# Substitutions in a nanobody designed against a YdhG-like protein

The target is a YdhG-like domain-containing protein from Devosiaceae.

Target sequence: MVADLLQIVRSFPQPVADLAQNLALTLLSVRPDLDAKARLGWGSVNYRHPTAGFVCAIFPMEDHVSLVFEHGRLLSSPLLEGDGKQVRFIRFEPGTPIPEDEIAILLAEAIALKA

Starting nanobody (VHH), numbered sequentially along the chain: QVQLVETGGGLVQPGGSLKLSCAASGSTSNIYLMGWYRQAPGKQRELVATMGFNGVIDSEDSVKGRFTISRDNAKNTVYLQMNSLKPEDTAVYYCNAGKLFREGLHYWGQGTQVTVSS

Co-folded model of the target and the binder:
């Protein structure tokens, strides 16, 4: 994960690269049962649960980091943005603390949707 | 279903250039990955270049500096600018598109022939 993540983020500004790496580790800290894979061709870090399957993905962007959920419309976090049919995302800005407790609640909800 | 249509292949002399284009149509939501693979006679299909929707590129070393991938996300179209073409670039070039939440679900075009011959 670490080497491939570095390849993904090297084309982004350093504050975004740092945030993407911090967020990637934070997701594993709050949900150590997730399997994280940095996918160079996709430009993302993809998170799968052993029984729920694909949960979310981290995308570094030019000036922020996006955390994307396939069925985000069914999730209740006030952090979620987007106007698509099902997909929602959270926008993380450099210099703003990562809200770990809110993310932990959201990840638990996202995993439970498959049950 | 997603349909991929490649254009821009052809016969070119060594040192020449071609630009390939591939447009996706149909159920195009959540296409996060687009790119190009190629297959020469008697060889396995191999990666040429891919681009994520955030602009991250993965490409084979032998084409770096000669081939440039680009995308128009609004049109669901990926391009491959091929410069300084060599006879070893002769292959069928296939467009590929992948959906994020279905990591194993990829769509392929029918391919376009590129022939580099003097």
């Amino acid at each position: 994960m670490v080497a491939d993540l570095l390849q993904i983020v090297r084309s982004f500004p350093q504050p975004v690269a740092d945030l993407a790496q911090n967020l990637a580790l934070t997701l594993l800290s709050v949900r150590p049962d997730l399997d994280a894979k940095a996918r160079l061709g996709w430009g993302s870090v993809n998170y799968r649960h052993p029984t729920a399957g694909f949960v979310c993905a981290i995308f570094p962007m030019e000036d922020h980091v996006s955390l994307v959920f396939e069925h985000g419309r069914l999730l209740s976090s006030p952090l979620l943005e987007g106007d698509g049919k099902q997909v929602r995302f959270i926008r993380f800005e450099p210099g703003t603390p990562i809200p770990e407790d809110e993310i932990a609640i959201l990840l638990a909800e996202a995993i439970a949707l498959k049950a | 279903q997603v349909q991929l249509v490649e254009t821009g292949g052809g016969l070119v002399q060594p040192g020449g250039s071609l630009k390939l284009s591939c447009a996706a149509s149909g159920s195009t939501s959540n296409i996060y990955l687009m790119g190009w693979y190629r297959q020469a006679p008697g060889k396995q299909r191999e990666l040429v270049a891919t681009m994520g929707f955030n602009g991250v590129i993965d490409s084979e070393d032998s084409v770096k500096g000669r081939f440039t991938i680009s995308r128009d996300n609004a049109k669901n179209t990926v391009y491959l600018q091929m410069n300084s073409l060599k006879p070893e670039d002769t292959a069928v070039y296939y467009c590929n598109a992948g959906k994020l939440f279905r990591e194993g679900l990829h769509y392929w075009g029918q391919g376009t022939q590129v022939t580099v011959s003097s």

All structures and effects here are computed, not measured, with each effect resting on a model's assessment of a predicted interface.

1. Y32W+F101R in the binder is strongly disfavored by the calculation. In the starting design, which serves as the parent until a variant improves on it, Y32 in CDR1 lies against target W42 and F59, while F101 in CDR3 meets target F54, F69, E70 and V87. The variant cannot be placed reliably, so its contacts are unknown. Putting charged arginine into a largely nonpolar site is one plausible cost.

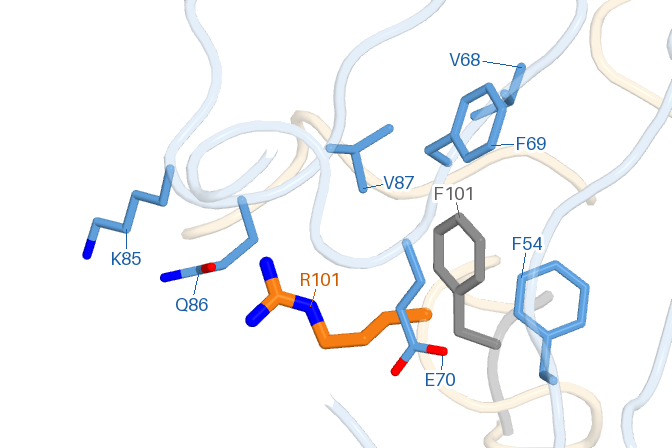
Binder F101R near target F54, F69, E70 and V87, with the old side chain gray, the new one orange and target residues blue. Throughout, dashed lines are the polar contacts of just the one model drawn; some don't hold up in repeat predictions, and the text doesn't count them.

2. N30D+Y32L+R102H is predicted to be deleterious. Binder D30 makes fuller contact with target V87 than asparagine does, and L32 still reaches target W42 and F59, though without an aromatic ring. Binder H102 gives up the arginine's salt bridge to target E70, and its neighbor F101 loses target F54 and F69. The loosening of CDR3 may outweigh any gain in CDR1.

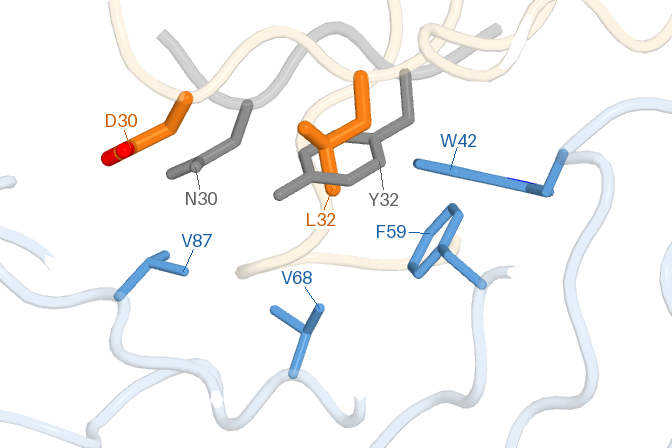
Binder Y32L and N30D with target W42, F59, V68 and V87.

3. The calculation strongly disfavors L33I+G98T. The parent's L33, in CDR1, rests on target G41 and W42, and its G98, in CDR3, just grazes that tryptophan. No dependable arrangement emerges for the variant. Threonine may crowd the space or restrict a backbone shape that glycine allows, but this pair alone cannot assign the cost.

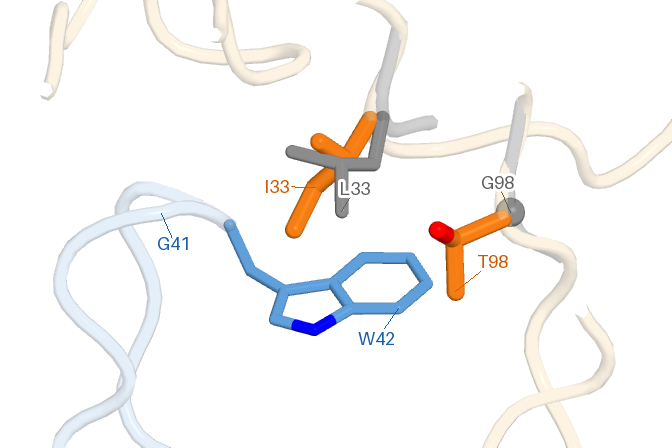
Binder L33I and G98T, laid onto the parent's pose, beside target G41 and W42.

4. F53L+H106Y is disfavored by the calculation. In CDR3, binder Y106 settles against target W42, which histidine only brushes. In CDR2, however, L53 does not keep the phenylalanine's contact with target M61, and binder N54 loses M61 too. The ring at 53 may help hold this loop against the methionine.

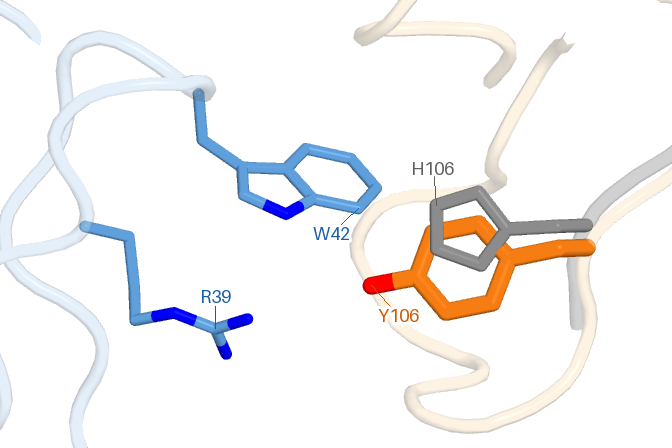
Binder H106Y with target R39 and W42.

5. For L33V+N54L, the predicted effect is strongly deleterious. The parent's N54 hydrogen-bonds to the target backbone at G43 and P60 and also contacts target F12 and M61. A leucine side chain cannot form such bonds, a likely cost, while valine shortens the binder's reach toward target G41 and W42. The modelled complex is too uncertain to confirm either explanation.

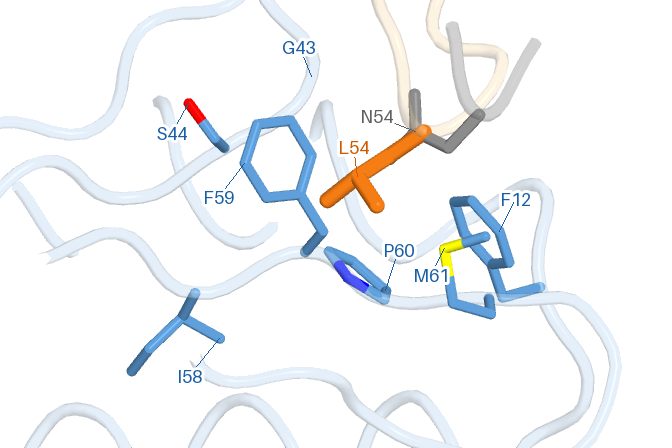
Binder N54L, superimposed on the parent's pose, among target F12, G43, P60 and M61.

6. L33V+T50H+L100I is predicted to be deleterious. Binder V33 retains target G41 and W42, and H50 in CDR2 firms up a marginal contact with that glycine. In CDR3, L100 sits among target W42, F54, A57 and F59; I100 exchanges A57 for N46, and binder R102 loses its bridge to target E70. Isoleucine branches closer to the backbone than leucine, which could shift the loop.

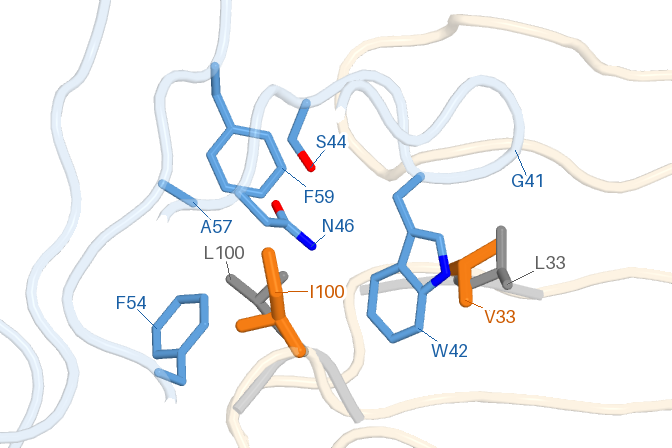
Binder L100I and L33V with target G41, W42, N46, F54, A57 and F59.

7. The calculation disfavors L100I+F101H. The nanobody adopts a different pose, with I100 against target F59, M61, V68 and F89. Binder H101 only skims target F89 and keeps none of the phenylalanine's partners. A smaller, more polar ring may be less able to anchor CDR3 in its original place.

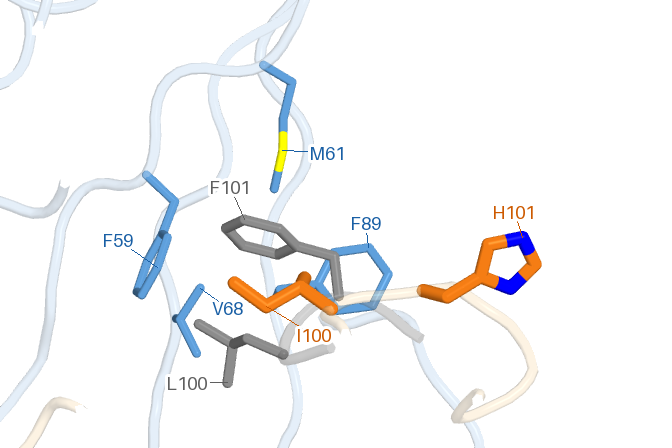
Binder L100I and F101H near target F59, M61, V68 and F89, with the parent laid onto the new pose.

8. G98S+L100I+R102Y has a deleterious predicted effect. Binder S98 gains fuller contact with target W42 and F101 picks up target C56, but I100 loses target F54 and A57, and Y102 cannot form a salt bridge with target E70. Binder L33 and D58 also let go of target G41 and L40, respectively. L100I has now appeared in three disfavored variants, suggesting that leucine fits better, although it never changes alone.

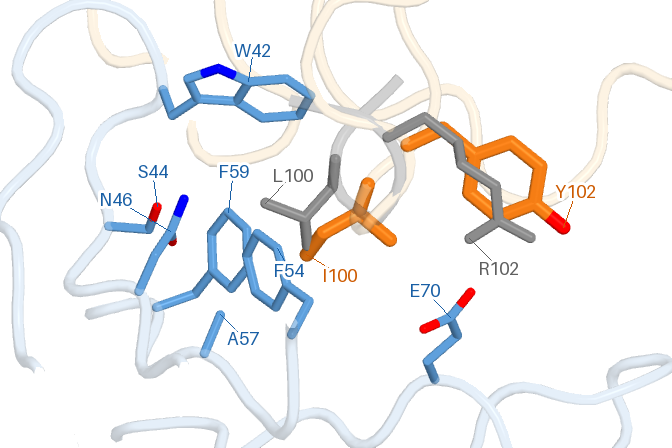
Binder L100I and R102Y with target W42, F54, A57, F59 and E70.

9. L33K+R102D is predicted to be roughly neutral, and the parent is retained. Binder K33 keeps the contacts with target G41 and W42, presumably through its hydrocarbon stem. Binder D102 loses the salt bridge to target E70, and E103 loses one to target R48. Unless lysine is compensating, these two charge pairs seem to contribute little.

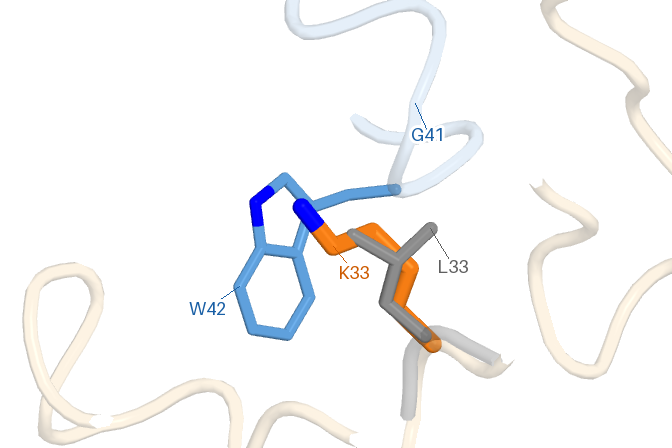
Binder L33K beside target G41 and W42.

10. F53L+D58S+R102K is strongly disfavored by the calculation. Binder L53 and K102 have no stable partners, forfeiting target M61 and E70. In CDR2, binder D58 rests on target L40, whereas the shorter serine only grazes L40 and G41. Keeping a positive charge at 102 does not preserve the bridge, and the three losses may add up.

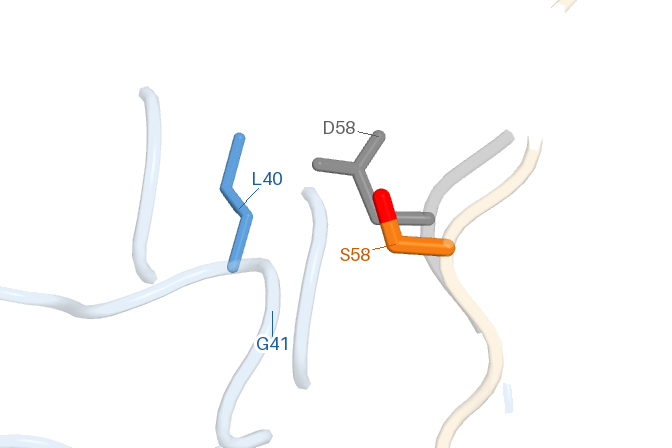
Binder D58S beside target L40 and G41.

11. Y32W+E103W is favored by the calculation and becomes the parent. Binder W32 keeps target W42 and F59 and adds a hydrogen bond to the W42 backbone. In CDR3, replacing E103 sacrifices salt bridges to target R39 and R48 and a hydrogen bond to target N46. Instead, W103 spreads across target W42, N46, F54, A57 and F59, taking over W42, F54 and A57 from binder L100. A broad ring plausibly suits this aromatic patch, though the two substitutions are not separated. The presence of Y32W here also points to F101R as the likelier problem in trial 1.

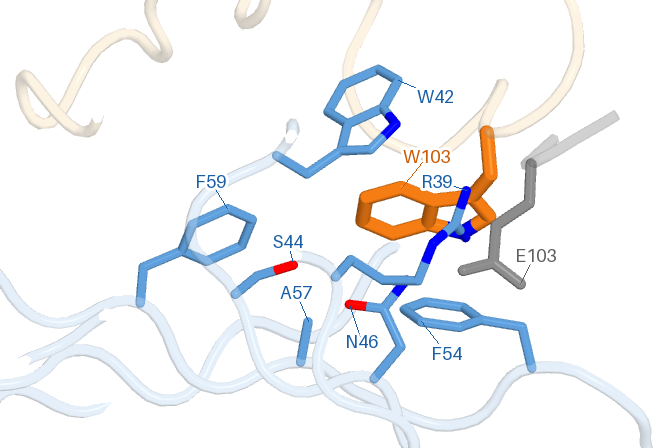
Binder E103W with target R39, W42, N46, F54, A57 and F59.

12. L33I+G52P+G98T is predicted to be strongly deleterious. In the new parent, L33 contacts target W42, while G52 in CDR2 and G98 lightly touch target G41 and W42, respectively. The variant has no trustworthy pose to inspect. Replacing two glycines with rigid proline and branched threonine may distort both loops.

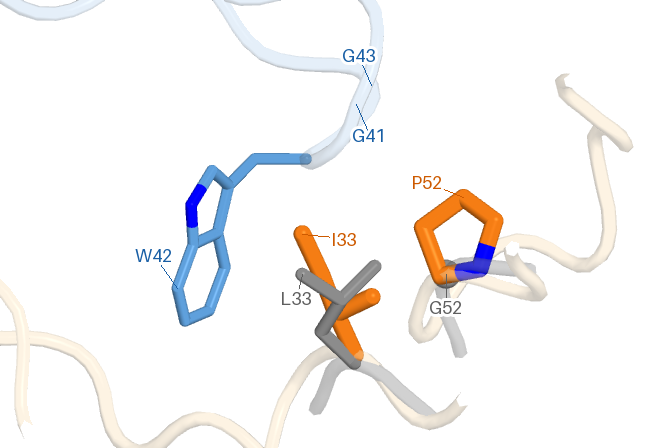
Binder L33I and G52P, laid onto the parent's pose, near target G41, W42 and G43.

13. The calculation heavily disfavors N54R+K99A+F101Y. The parent's K99 makes only glancing contact with target W42, but N54 supplies the bonds to the target backbone at G43 and P60, and F101 nestles among target F54, V68, F69, E70 and V87. Arginine may be too long to reproduce those bonds, and tyrosine's hydroxyl may fit poorly. Without a reliable placement, both ideas remain conjecture.

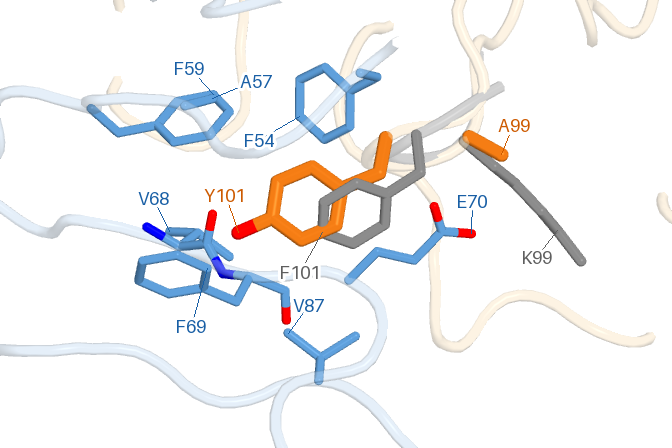
Binder F101Y and K99A, superimposed on the parent's pose, with target F54, V68, F69, E70 and V87.

14. For L33F+D58S, a large deleterious effect is predicted. The parent's L33 lies on target W42 and its D58 on target L40 and G41, but the variant's position is unresolved. Phenylalanine could be too wide beside the tryptophan. D58S also appears in trial 10, which casts suspicion on serine without isolating it.

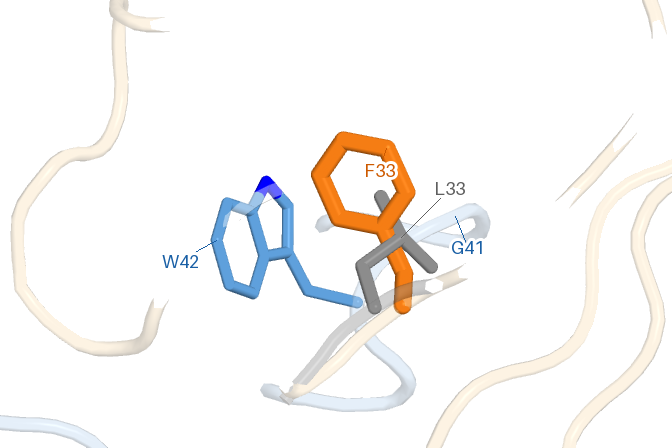
Binder L33F beside target G41 and W42.

15. L33I+W103E+G104D is strongly disfavored by the calculation. Binder I33 reaches target G41 as well as W42, and position 104 has no lasting partner before or after. Restored E103 recovers the salt bridge to target R39 and the hydrogen bond to target N46, but the tryptophan's broad packing disappears. These polar links appear to be a poor exchange, and losing the adjacent glycine may also strain CDR3.

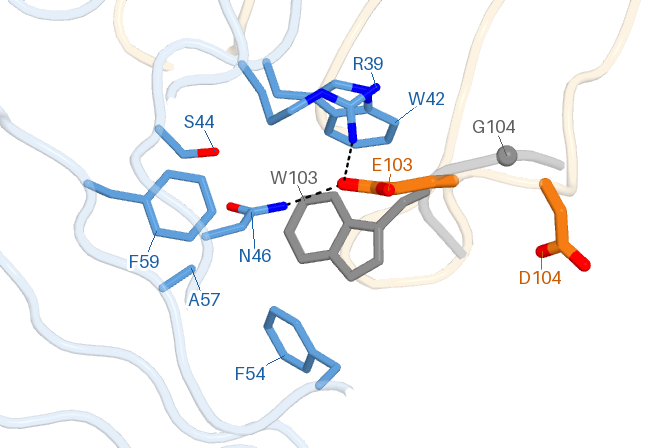
Binder W103E and G104D with target R39, W42, N46, F54, A57 and F59.

16. G52S+D58V+R102Q is predicted to be beneficial, and all three substitutions carry forward. Binder S52 now lies against target W42. Binder V58 drops target G41 but keeps L40, giving that leucine a nonpolar partner in place of a charge. Binder Q102, like the parent's arginine, only brushes target W42, and W103 loses target F59. The two CDR2 changes offer the most plausible explanation, though their shares are unknown.

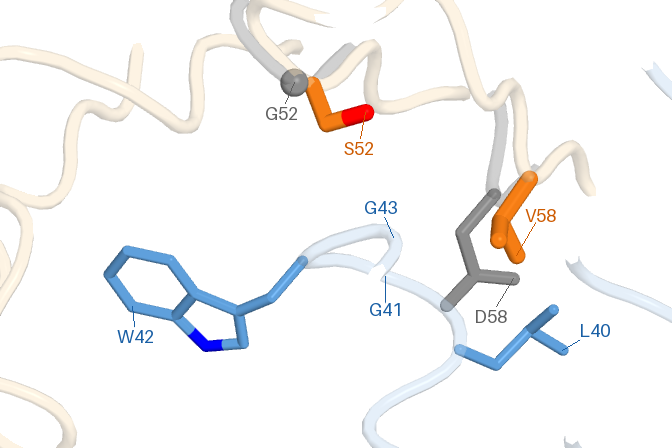
Binder D58V and G52S with target L40, G41, W42 and G43.

17. The calculation disfavors L33I+W103E. Binder I33 again adds target G41, but E103 finds no stable partner where tryptophan contacts target W42, N46 and F54. This echoes trial 15 without the change at 104, strengthening the inference that uncovering the aromatic patch is costly.

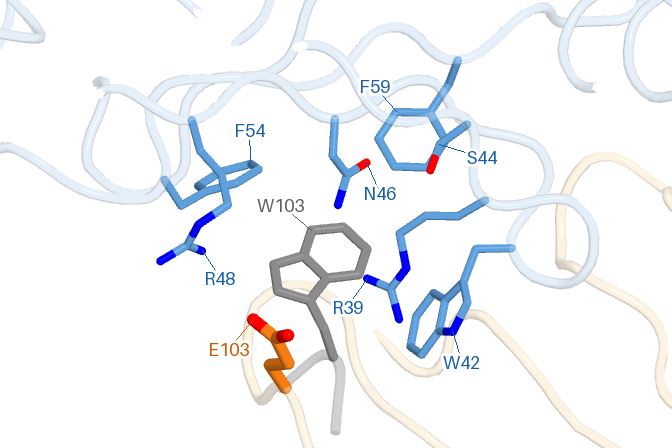
Binder W103E with target R39, W42, N46, R48, F54 and F59.

18. L33I+H106N is predicted to be beneficial and is kept. Binder I33 spans target G41 and W42, while N106 gives up a faint contact with that tryptophan. Elsewhere, binder L100 regains target W42, and W103 regains target A57 and F59, suggesting that CDR3 seats more closely. Neither substitution is isolated, but the earlier losses involving L33I may well reflect its companions or a different parent.

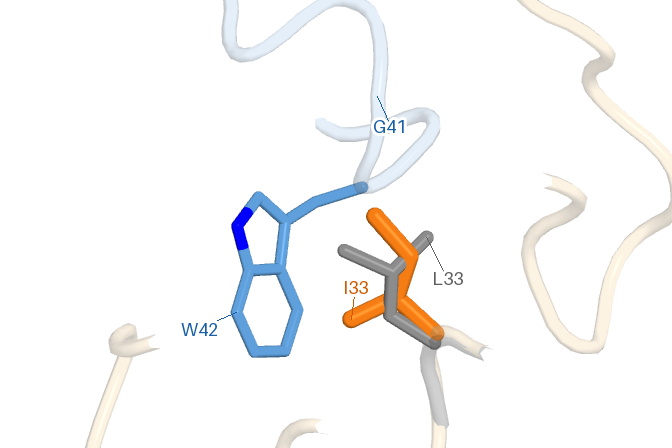
Binder L33I beside target G41 and W42.

The best design overall comes from trial 18 and carries Y32W+L33I+G52S+D58V+R102Q+E103W+H106N. The calculation strongly favors it over the start and models its interface with confidence.

Final sequence: QVQLVETGGGLVQPGGSLKLSCAASGSTSNIWIMGWYRQAPGKQRELVATMSFNGVIVSEDSVKGRFTISRDNAKNTVYLQMNSLKPEDTAVYYCNAGKLFQWGLNYWGQGTQVTVSS

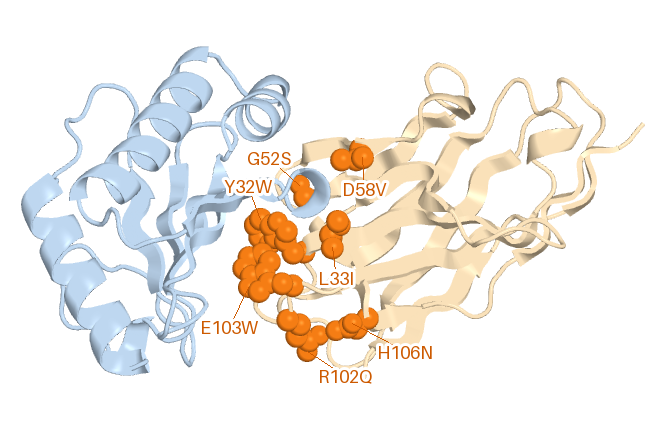
The whole final complex, with the target pale blue, the binder pale orange and side chains that differ from the start as orange spheres.

Against this target, the predictions favor a binder that surrounds target W42 and covers the nearby F54, A57 and F59 with aromatic and aliphatic side chains. In CDR3, that means tryptophan at 103, leucine at 100, and phenylalanine at 101 reaching toward target V68 and V87. In CDR1, it means tryptophan at 32, with its hydrogen bond to the target backbone, and a medium-sized side chain such as isoleucine at 33. In CDR2, the favored combination is a small serine at 52, asparagine at 54 to bond with the target backbone at G43 and P60, and valines at 56 and 58 against target F12 and L40, respectively.

The predictions disfavor variants that return binder position 103 to glutamate, replace N54 or F101, enlarge G98, or include L33F, G52P, F53L, D58S or L100I. Each of these cautions rests on combined substitutions, so none is established individually. The starting salt bridges appear dispensable: the calculation prefers close nonpolar packing supported by hydrogen bonds to the target's backbone.